# Substitutions in a nanobody against a DinB family protein

The target is a DinB family protein from an unclassified Hymenobacter.

Target sequence: MNHEKTIVDLILSQFEGKVQQTTAVFTALGAEAAQVPVAPDRNTVGYLLGHLVAVHDKLLEGLSLGERLHPEWDGLFLAPQQAGAAYPPYQELLAAWQQVNAALVAGFATLSVADWLTKHAYVSDADFAHEPHRNKLNLLLSRTGHLFHHGGQLALVKR

Starting nanobody (VHH), numbered sequentially along the chain: QVQLQESGGGLVQAGGSLRLSCTASGRTFSINAMGWFRQAPGKDREFVAAIDWDDGIVDNAGSVKGRFTISRDNAKNTVYLQMNSLKPEDTAVYYCAAGGGYGWDVEGEYNYWGQGTQVTVSS

Folding the sequences together gives this model.
Amino acid sequence: MNHEKTIVDLILSQFEGKVQQTTAVFTALGAEAAQVPVAPDRNTVGYLLGHLVAVHDKLLEGLSLGERLHPEWDGLFLAPQQAGAAYPPYQELLAAWQQVNAALVAGFATLSVADWLTKHAYVSDADFAHEPHRNKLNLLLSRTGHLFHHGGQLALVKR
Amino acid sequence: QVQLQESGGGLVQAGGSLRLSCTASGRTFSINAMGWFRQAPGKDREFVAAIDWDDGIVDNAGSVKGRFTISRDNAKNTVYLQMNSLKPEDTAVYYCAAGGGYGWDVEGEYNYWGQGTQVTVSS
């Protein structure tokens, strides 16, 4: 029995399961909810969709699983929500969400347990020598927590 | 347990610049983000800027966007706030914060706080 593989598989299943749930939530809310804030004076549903796309797109780079699919959106969605900004249409963002996450999941299948414990792309070799927890698995775990955080916000949205 | 040590505050004329530093020590593996908040006299503490400790994604309050830059030096466990084009309304105590949460503009998501450093911008 390989305990490390079991731990990796559990973490992957949490990410993948939450992606599926979050996709269903965005689909059910639909474009008509795009301008609805998740709470007074907080980000809108549409902004959070774009934000999650951009964060997961950077995760492709962080895990070295391929080229960025939507790097042009970093200025819009890895920055605070901007009043009056021309954001892409909701359905375009939802398609990109599915595209980016499909690329991530396909990429997960290419990594061995040992690969998951190697440094992620955003940490130098020198820093990793002193901070070995800055590996690909920990990066994925951090982004899984981020997804659960926004998933909780989205679950409370009233139409 | 994480301890945060701030430095770099002081008095500066409007239009000037300051650079704040905050060094984390202790169990830093529990930190997902570090950031800066500020509190002017008689006002609530407000978010200024934060940076993700792994991928370097940053967030800035709208009031400081374009003027303040947050950066990090992971080898030194240090975050910096470069403050340019300072205005009298930037006068406040600036607090470094570190946490494991993901709502970076929410002070309740931060577990560890520095003592604060005074920034005073004269007209």

The structures here are computed, not measured, so read every change in binding as a prediction.

## 1. Y102T

We begin in the binder's CDR3, where Y102 lies against the target's helical residues S142, G145 and H146, and we swap it for threonine. Computed binding stays about level, so the starting sequence remains our working design.

T102 still touches target G145 and H146 and now hydrogen bonds to their backbone. That polar gain may offset the loss of the ring.

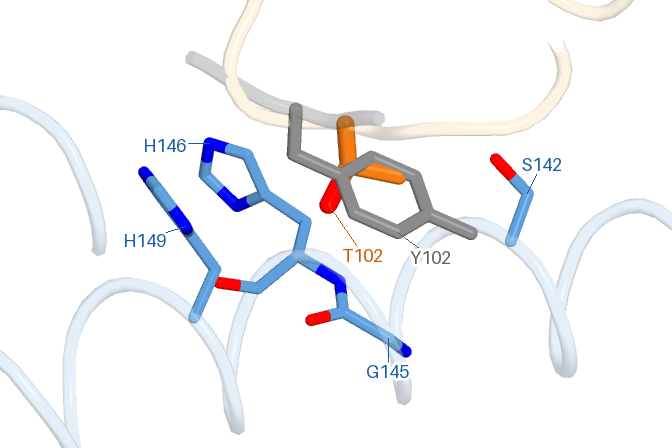
Y102T beside target S142, G145, H146 and H149, with the old side chain in gray, the new one in orange and target residues in blue. Throughout, dashed lines are the polar contacts of just the one model drawn; only those that persist from model to model count as bonds in the text.

## 2. V106I

Binder V106, also in CDR3, has no consistent contact with the target. Isoleucine lengthens it by one carbon. This substitution is expected to reduce affinity, and we keep valine.

The model cannot place the mutant reliably on the target, and the contacts do not explain why.

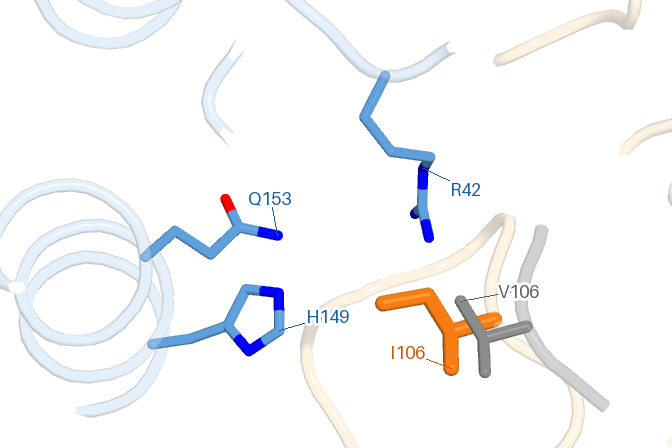
V106I with target R42, H149 and Q153.

## 3. I57K

Now to CDR2, where binder I57 rests against target K58 and L78. We make it a lysine. Computed binding goes down sharply, so isoleucine stays.

No dependable bound arrangement emerges. A likely problem is that we have put a long, positively charged side chain beside the target's own lysine and a nonpolar leucine.

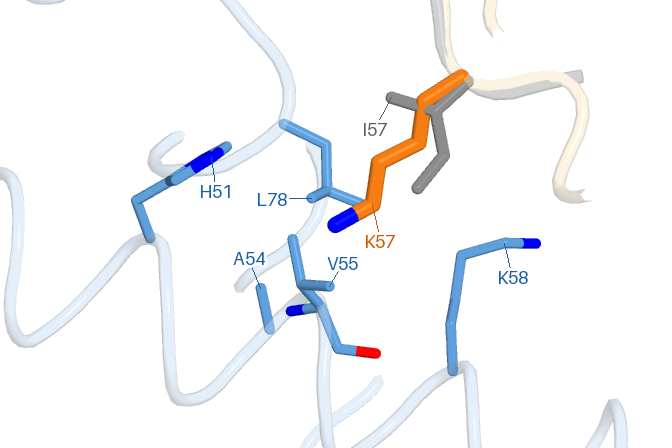
I57K laid onto the earlier design's pose, with target H51, V55, K58 and L78.

## 4. D52R

In the same loop, binder D52 forms a salt bridge with R143 on a target helix. What happens with arginine here? By the model, the mutant is far less likely to bind, and we set it aside.

Its position on the target becomes uncertain. Presumably, reversing the charge turns an attraction into a repulsion between arginines.

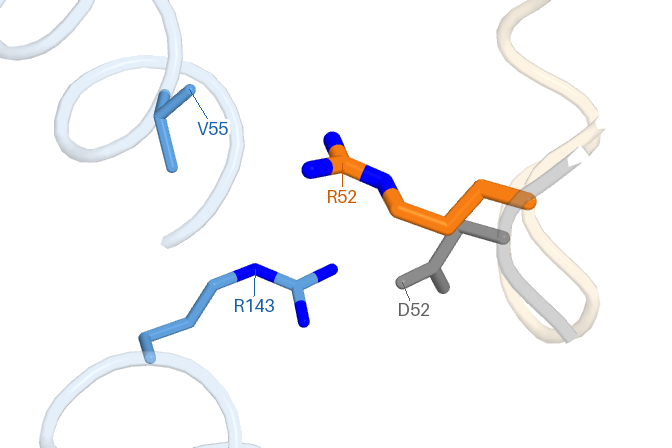
D52R with target V55 and R143.

## 5. W53D

Next door, binder W53 leans on R134 in a target loop and makes a backbone hydrogen bond to it. We substitute aspartate. The change is predicted to diminish binding, so we retain tryptophan.

There is no trustworthy complex to inspect. An acid near arginine might sound attractive, but it may not replace the broad surface of the ring, or whatever support the ring gives CDR2.

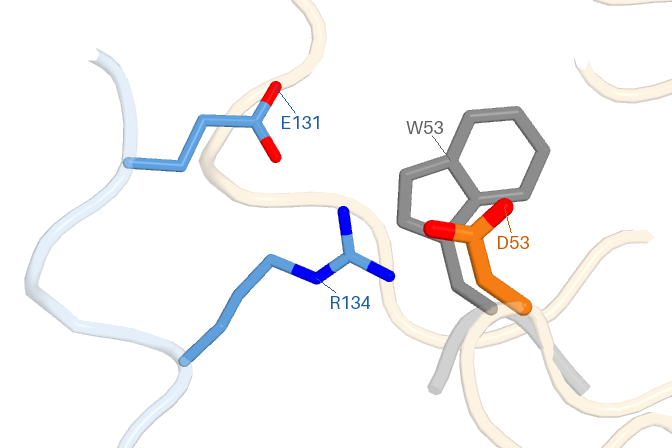
W53D with target E131 and R134.

## 6. D54Y

Binder D54, in CDR2, touches and hydrogen bonds to target H120 while forming a salt bridge with target R134. We put tyrosine in its place. Computed binding goes down a long way, and the working design is unchanged.

The model finds no convincing placement. Tyrosine can hydrogen bond, but it is neutral and bulky, so the lost salt bridge and crowding are both suspects.

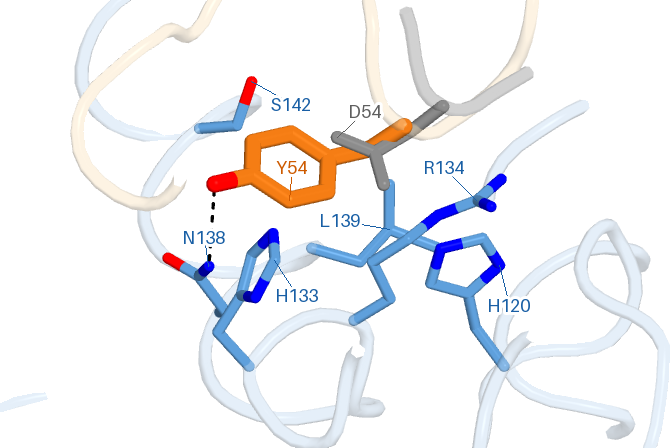
D54Y among target H120, H133, R134 and L139.

## 7. D54W

This mutant replaces the same aspartate, the partner of target H120 and R134, with tryptophan. That is expected to reduce affinity greatly, so we leave it behind.

Again the bound arrangement is unresolved. Both aromatic residues add bulk and remove charge, so they cannot tell us which matters more.

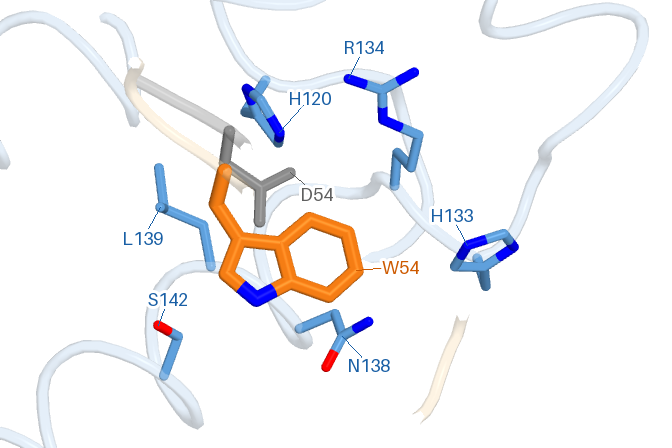
D54W among target H120, H133, R134 and L139.

## 8. D54G

With glycine at binder position 54, we remove the side chain that meets target H120 and R134 altogether. The model makes this mutant much less likely to bind, and aspartate stays.

It too lacks a reliable placement. Glycine cannot crowd anything, which points to the missing carboxylate as the shared problem, although a more flexible loop could also contribute.

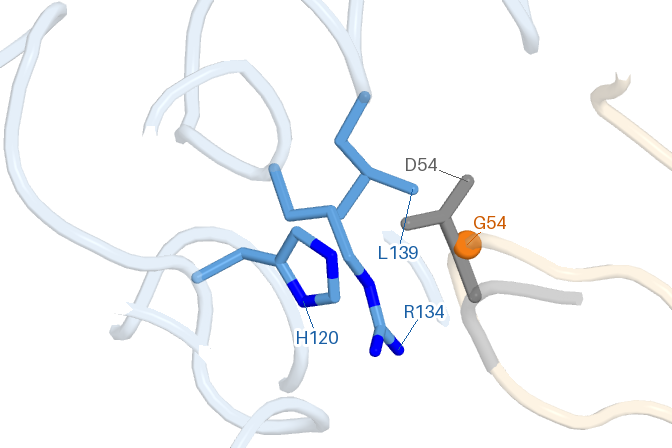
D54G with target H120, R134 and L139.

## 9. E109L

Back in CDR3, binder E109 only grazes target H149. We exchange it for leucine. Predicted binding hardly moves, and we keep glutamate.

L109 makes no lasting contact with the target. This position seems peripheral enough to accept either an acid or a nonpolar side chain.

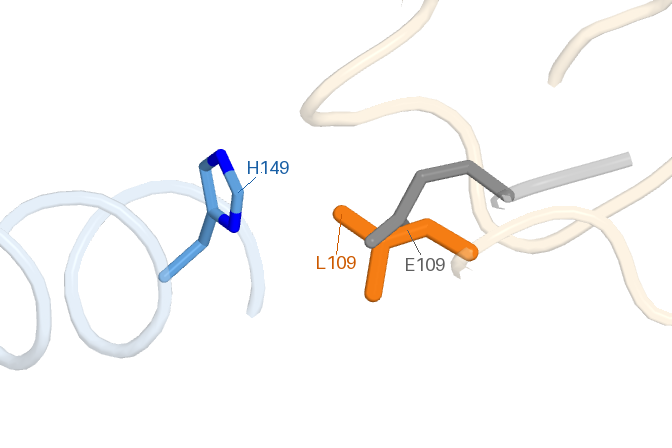
E109L with target H149.

## 10. V58W

Binder V58, in CDR2, just brushes L78 in a target loop. We enlarge it to tryptophan. The substitution is predicted to boost binding, and this mutant becomes the working design.

W58 settles against target P80. Aromatic faces pair well with proline rings, and the larger side chain probably reaches surface that valine cannot cover.

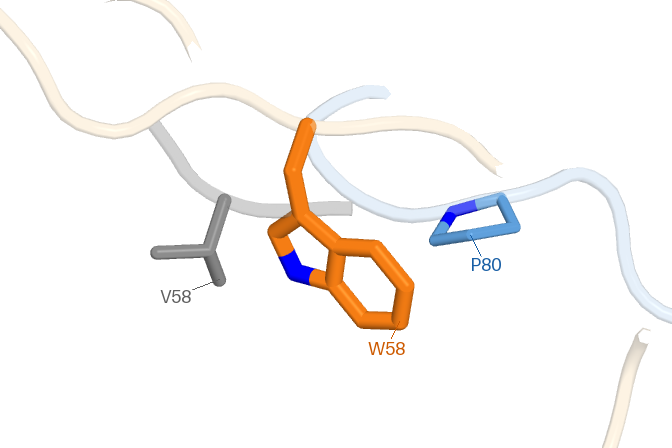
V58W with target P80.

## 11. I57A

With W58 in place, the neighboring binder residue I57 contacts target L78. We trim it to alanine. Computed binding goes up substantially, so we carry I57A forward alongside V58W.

A57 still touches target L78, but look at what happens around it. Binder W58 gains a backbone-to-backbone hydrogen bond with that leucine, and binder T28, in CDR1, gains a hydrogen bond to target E131. Target Y122 now meets binder D54 in place of D55.

The smaller side chain plausibly lets CDR2 seat more snugly. Taken with the lysine mutant, this suggests a site suited to something small and uncharged.

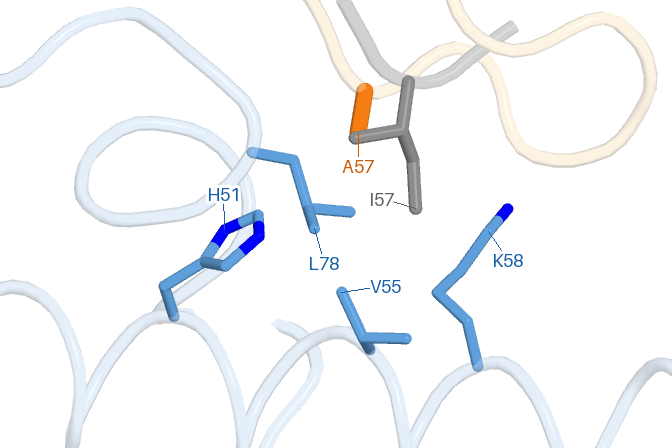
I57A with target H51, V55, K58 and L78.

## 12. Y102W

In this working design, binder Y102 lies along target S142, G145, H146 and H149. It hydrogen bonds to the backbone of S142 and has a backbone hydrogen bond to H149. We change it to tryptophan. This is expected to enhance affinity, and Y102W joins the working design.

W102 gives up the hydrogen bond to target S142 but preserves the other contacts. Its broader ring may cover the helix more fully, especially at target G145, where the absence of a side chain leaves room. Since threonine roughly matches tyrosine in the starting design, a ring is apparently not the only way to occupy this site.

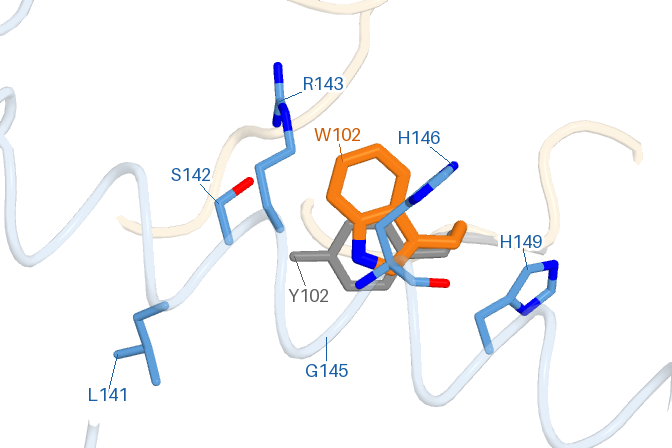
Y102W alongside target S142, G145, H146 and H149.

## 13. D59G

Binder D59, in CDR2, sits against target P80, and here it becomes glycine. The prediction is for greatly diminished binding, so we hold on to aspartate.

The model no longer settles on a bound complex. Glycine removes the side chain beside the proline and may loosen the backbone next to binder W58. We cannot separate those effects.

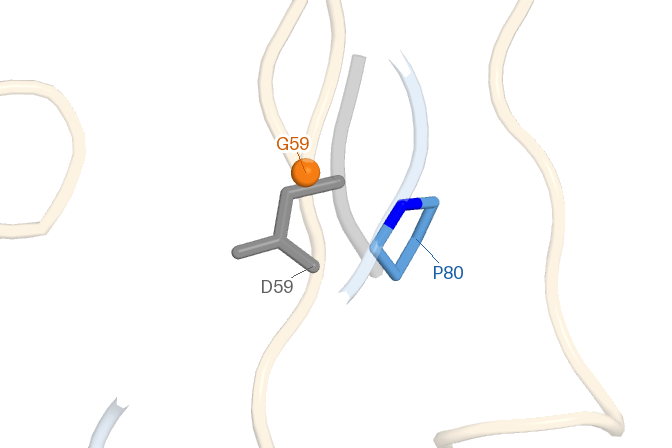
D59G with target P80.

## 14. D54A

We return to binder D54, which now touches target H120 and Y122 and retains its salt bridge to target R134. This time we use alanine. Computed binding goes down steeply, and we discard the mutant.

A54 makes only glancing contact with target Y122, L139 and R143. Large and small neutral replacements all fare poorly, which strengthens the inference that the carboxylate matters.

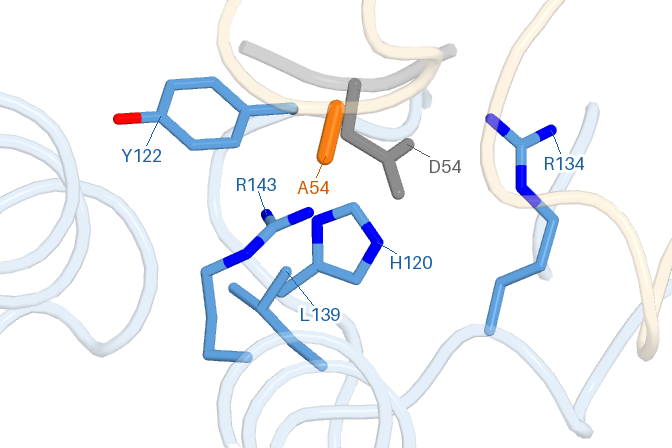
D54A with target H120, Y122, R134, L139 and R143.

## 15. W58A

Binder W58 covers target A79 and P80, while its backbone hydrogen bonds to that of target L78. We cut it back to alanine. The resulting mutant is far less likely to bind, by the model, so tryptophan remains.

The backbone bond survives, but the contacts with target A79 and P80 disappear, and binder D59 also loses touch with that proline. The ring itself therefore seems important for holding this target loop.

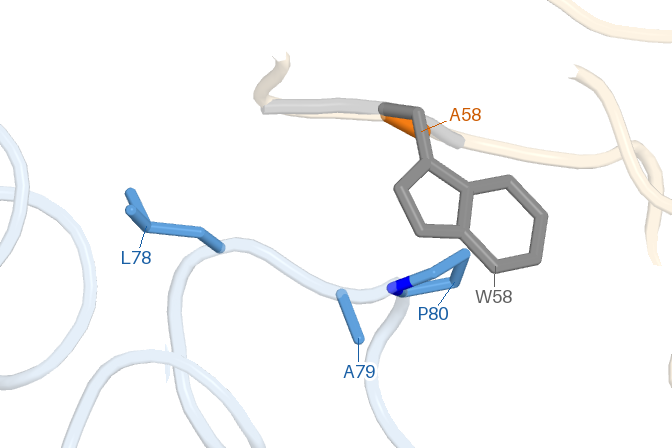
W58A with target L78, A79 and P80.

## 16. F29Y

Over in CDR1, binder F29 rests on H133 in a target loop. Tyrosine adds a hydroxyl to its ring. Expected affinity is essentially unchanged, and we stay with phenylalanine.

Y29 meets the same histidine. The ring probably supplies the contact in both cases, with little contribution from the hydroxyl.

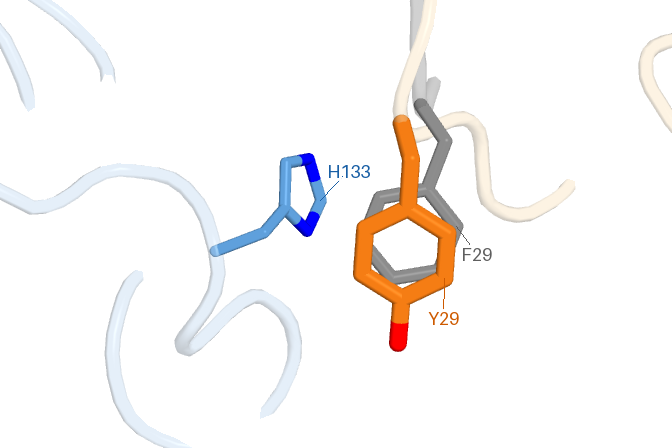
F29Y with target H133.

## 17. G103I

Binder G103, in CDR3, makes only faint contact with target H149. We give it an isoleucine side chain. Computed binding goes down, so the working design keeps glycine.

I103 does press against target H149, while binder D54 trades its contact with target H120 for one with target L139. The branched side chain may strain CDR3 or shift the binder, costing more than the added contact provides.

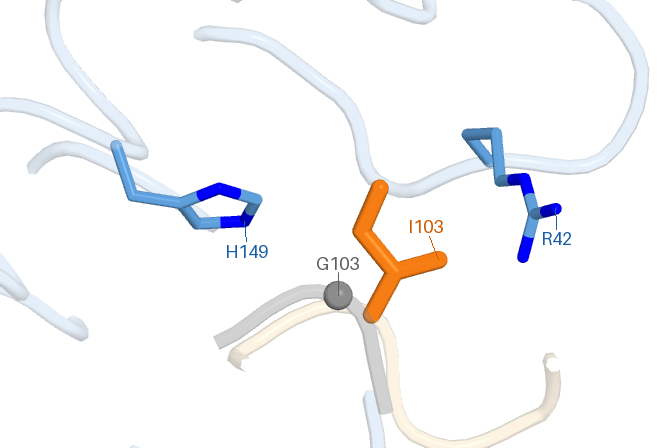
G103I with target R42 and H149.

## 18. D105Y

Binder D105, in CDR3, forms a salt bridge with R42 in a target loop. We replace it with tyrosine. By the model, the mutant is about as likely to bind as the working design, and we keep aspartate.

Y105 lies against target R42, while binder D59 loses contact with target P80. An aromatic ring against arginine may roughly make up for what is lost.

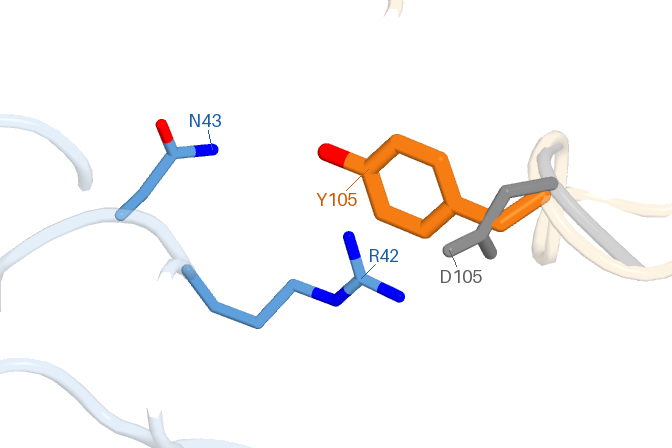
D105Y with target R42 and N43.

## What this target wants from a binder

The best design overall carries I57A, V58W and Y102W, which together are predicted to boost binding greatly over the start.

Its sequence is: QVQLQESGGGLVQAGGSLRLSCTASGRTFSINAMGWFRQAPGKDREFVAAIDWDDGAWDNAGSVKGRFTISRDNAKNTVYLQMNSLKPEDTAVYYCAAGGGWGWDVEGEYNYWGQGTQVTVSS

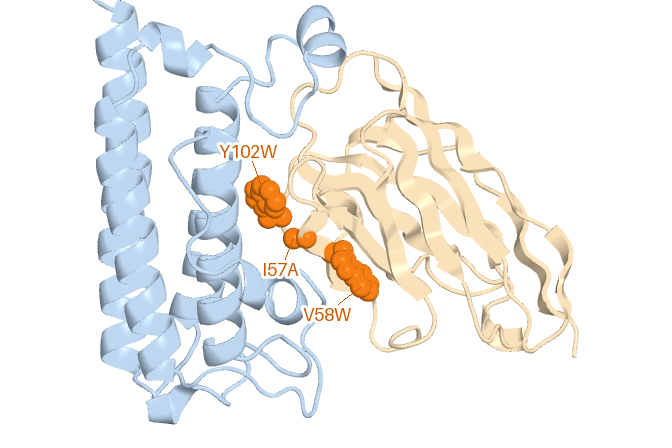
The whole final complex, with the target in pale blue, the binder in pale orange and the side chains that differ from the start as orange spheres.

The predictions favor an acidic CDR2 facing the target's arginines. Binder D52 and D55 pair with target R143, and binder D54 pairs with target R134. Further along CDR2, they favor a small alanine at 57 against target L78, a broad tryptophan at 58 over target A79 and P80, and D59 beside that proline.

In CDR3, the preferred residue at 102 is tryptophan, spread along the target helix from S142 to H149. Binder position 105 can meet target R42 with either aspartate or tyrosine. In CDR1, T28 hydrogen bonds to target E131, and either phenylalanine or tyrosine at 29 suits target H133. The binder's framework residue R72 sits near the like-charged target R134, a possible repulsion that no mutant tests.

As for what to avoid in the binder, the predictions argue against positive charge at 52 or 57, neutral replacements for D54, and stripping back the side chains at 58 or 59. They also disfavor aspartate at 53 and isoleucine at 103 or 106. What they favor overall is keeping the CDR2 salt bridges, leaving room at 57, and laying broad rings on the target's proline loop and helix face.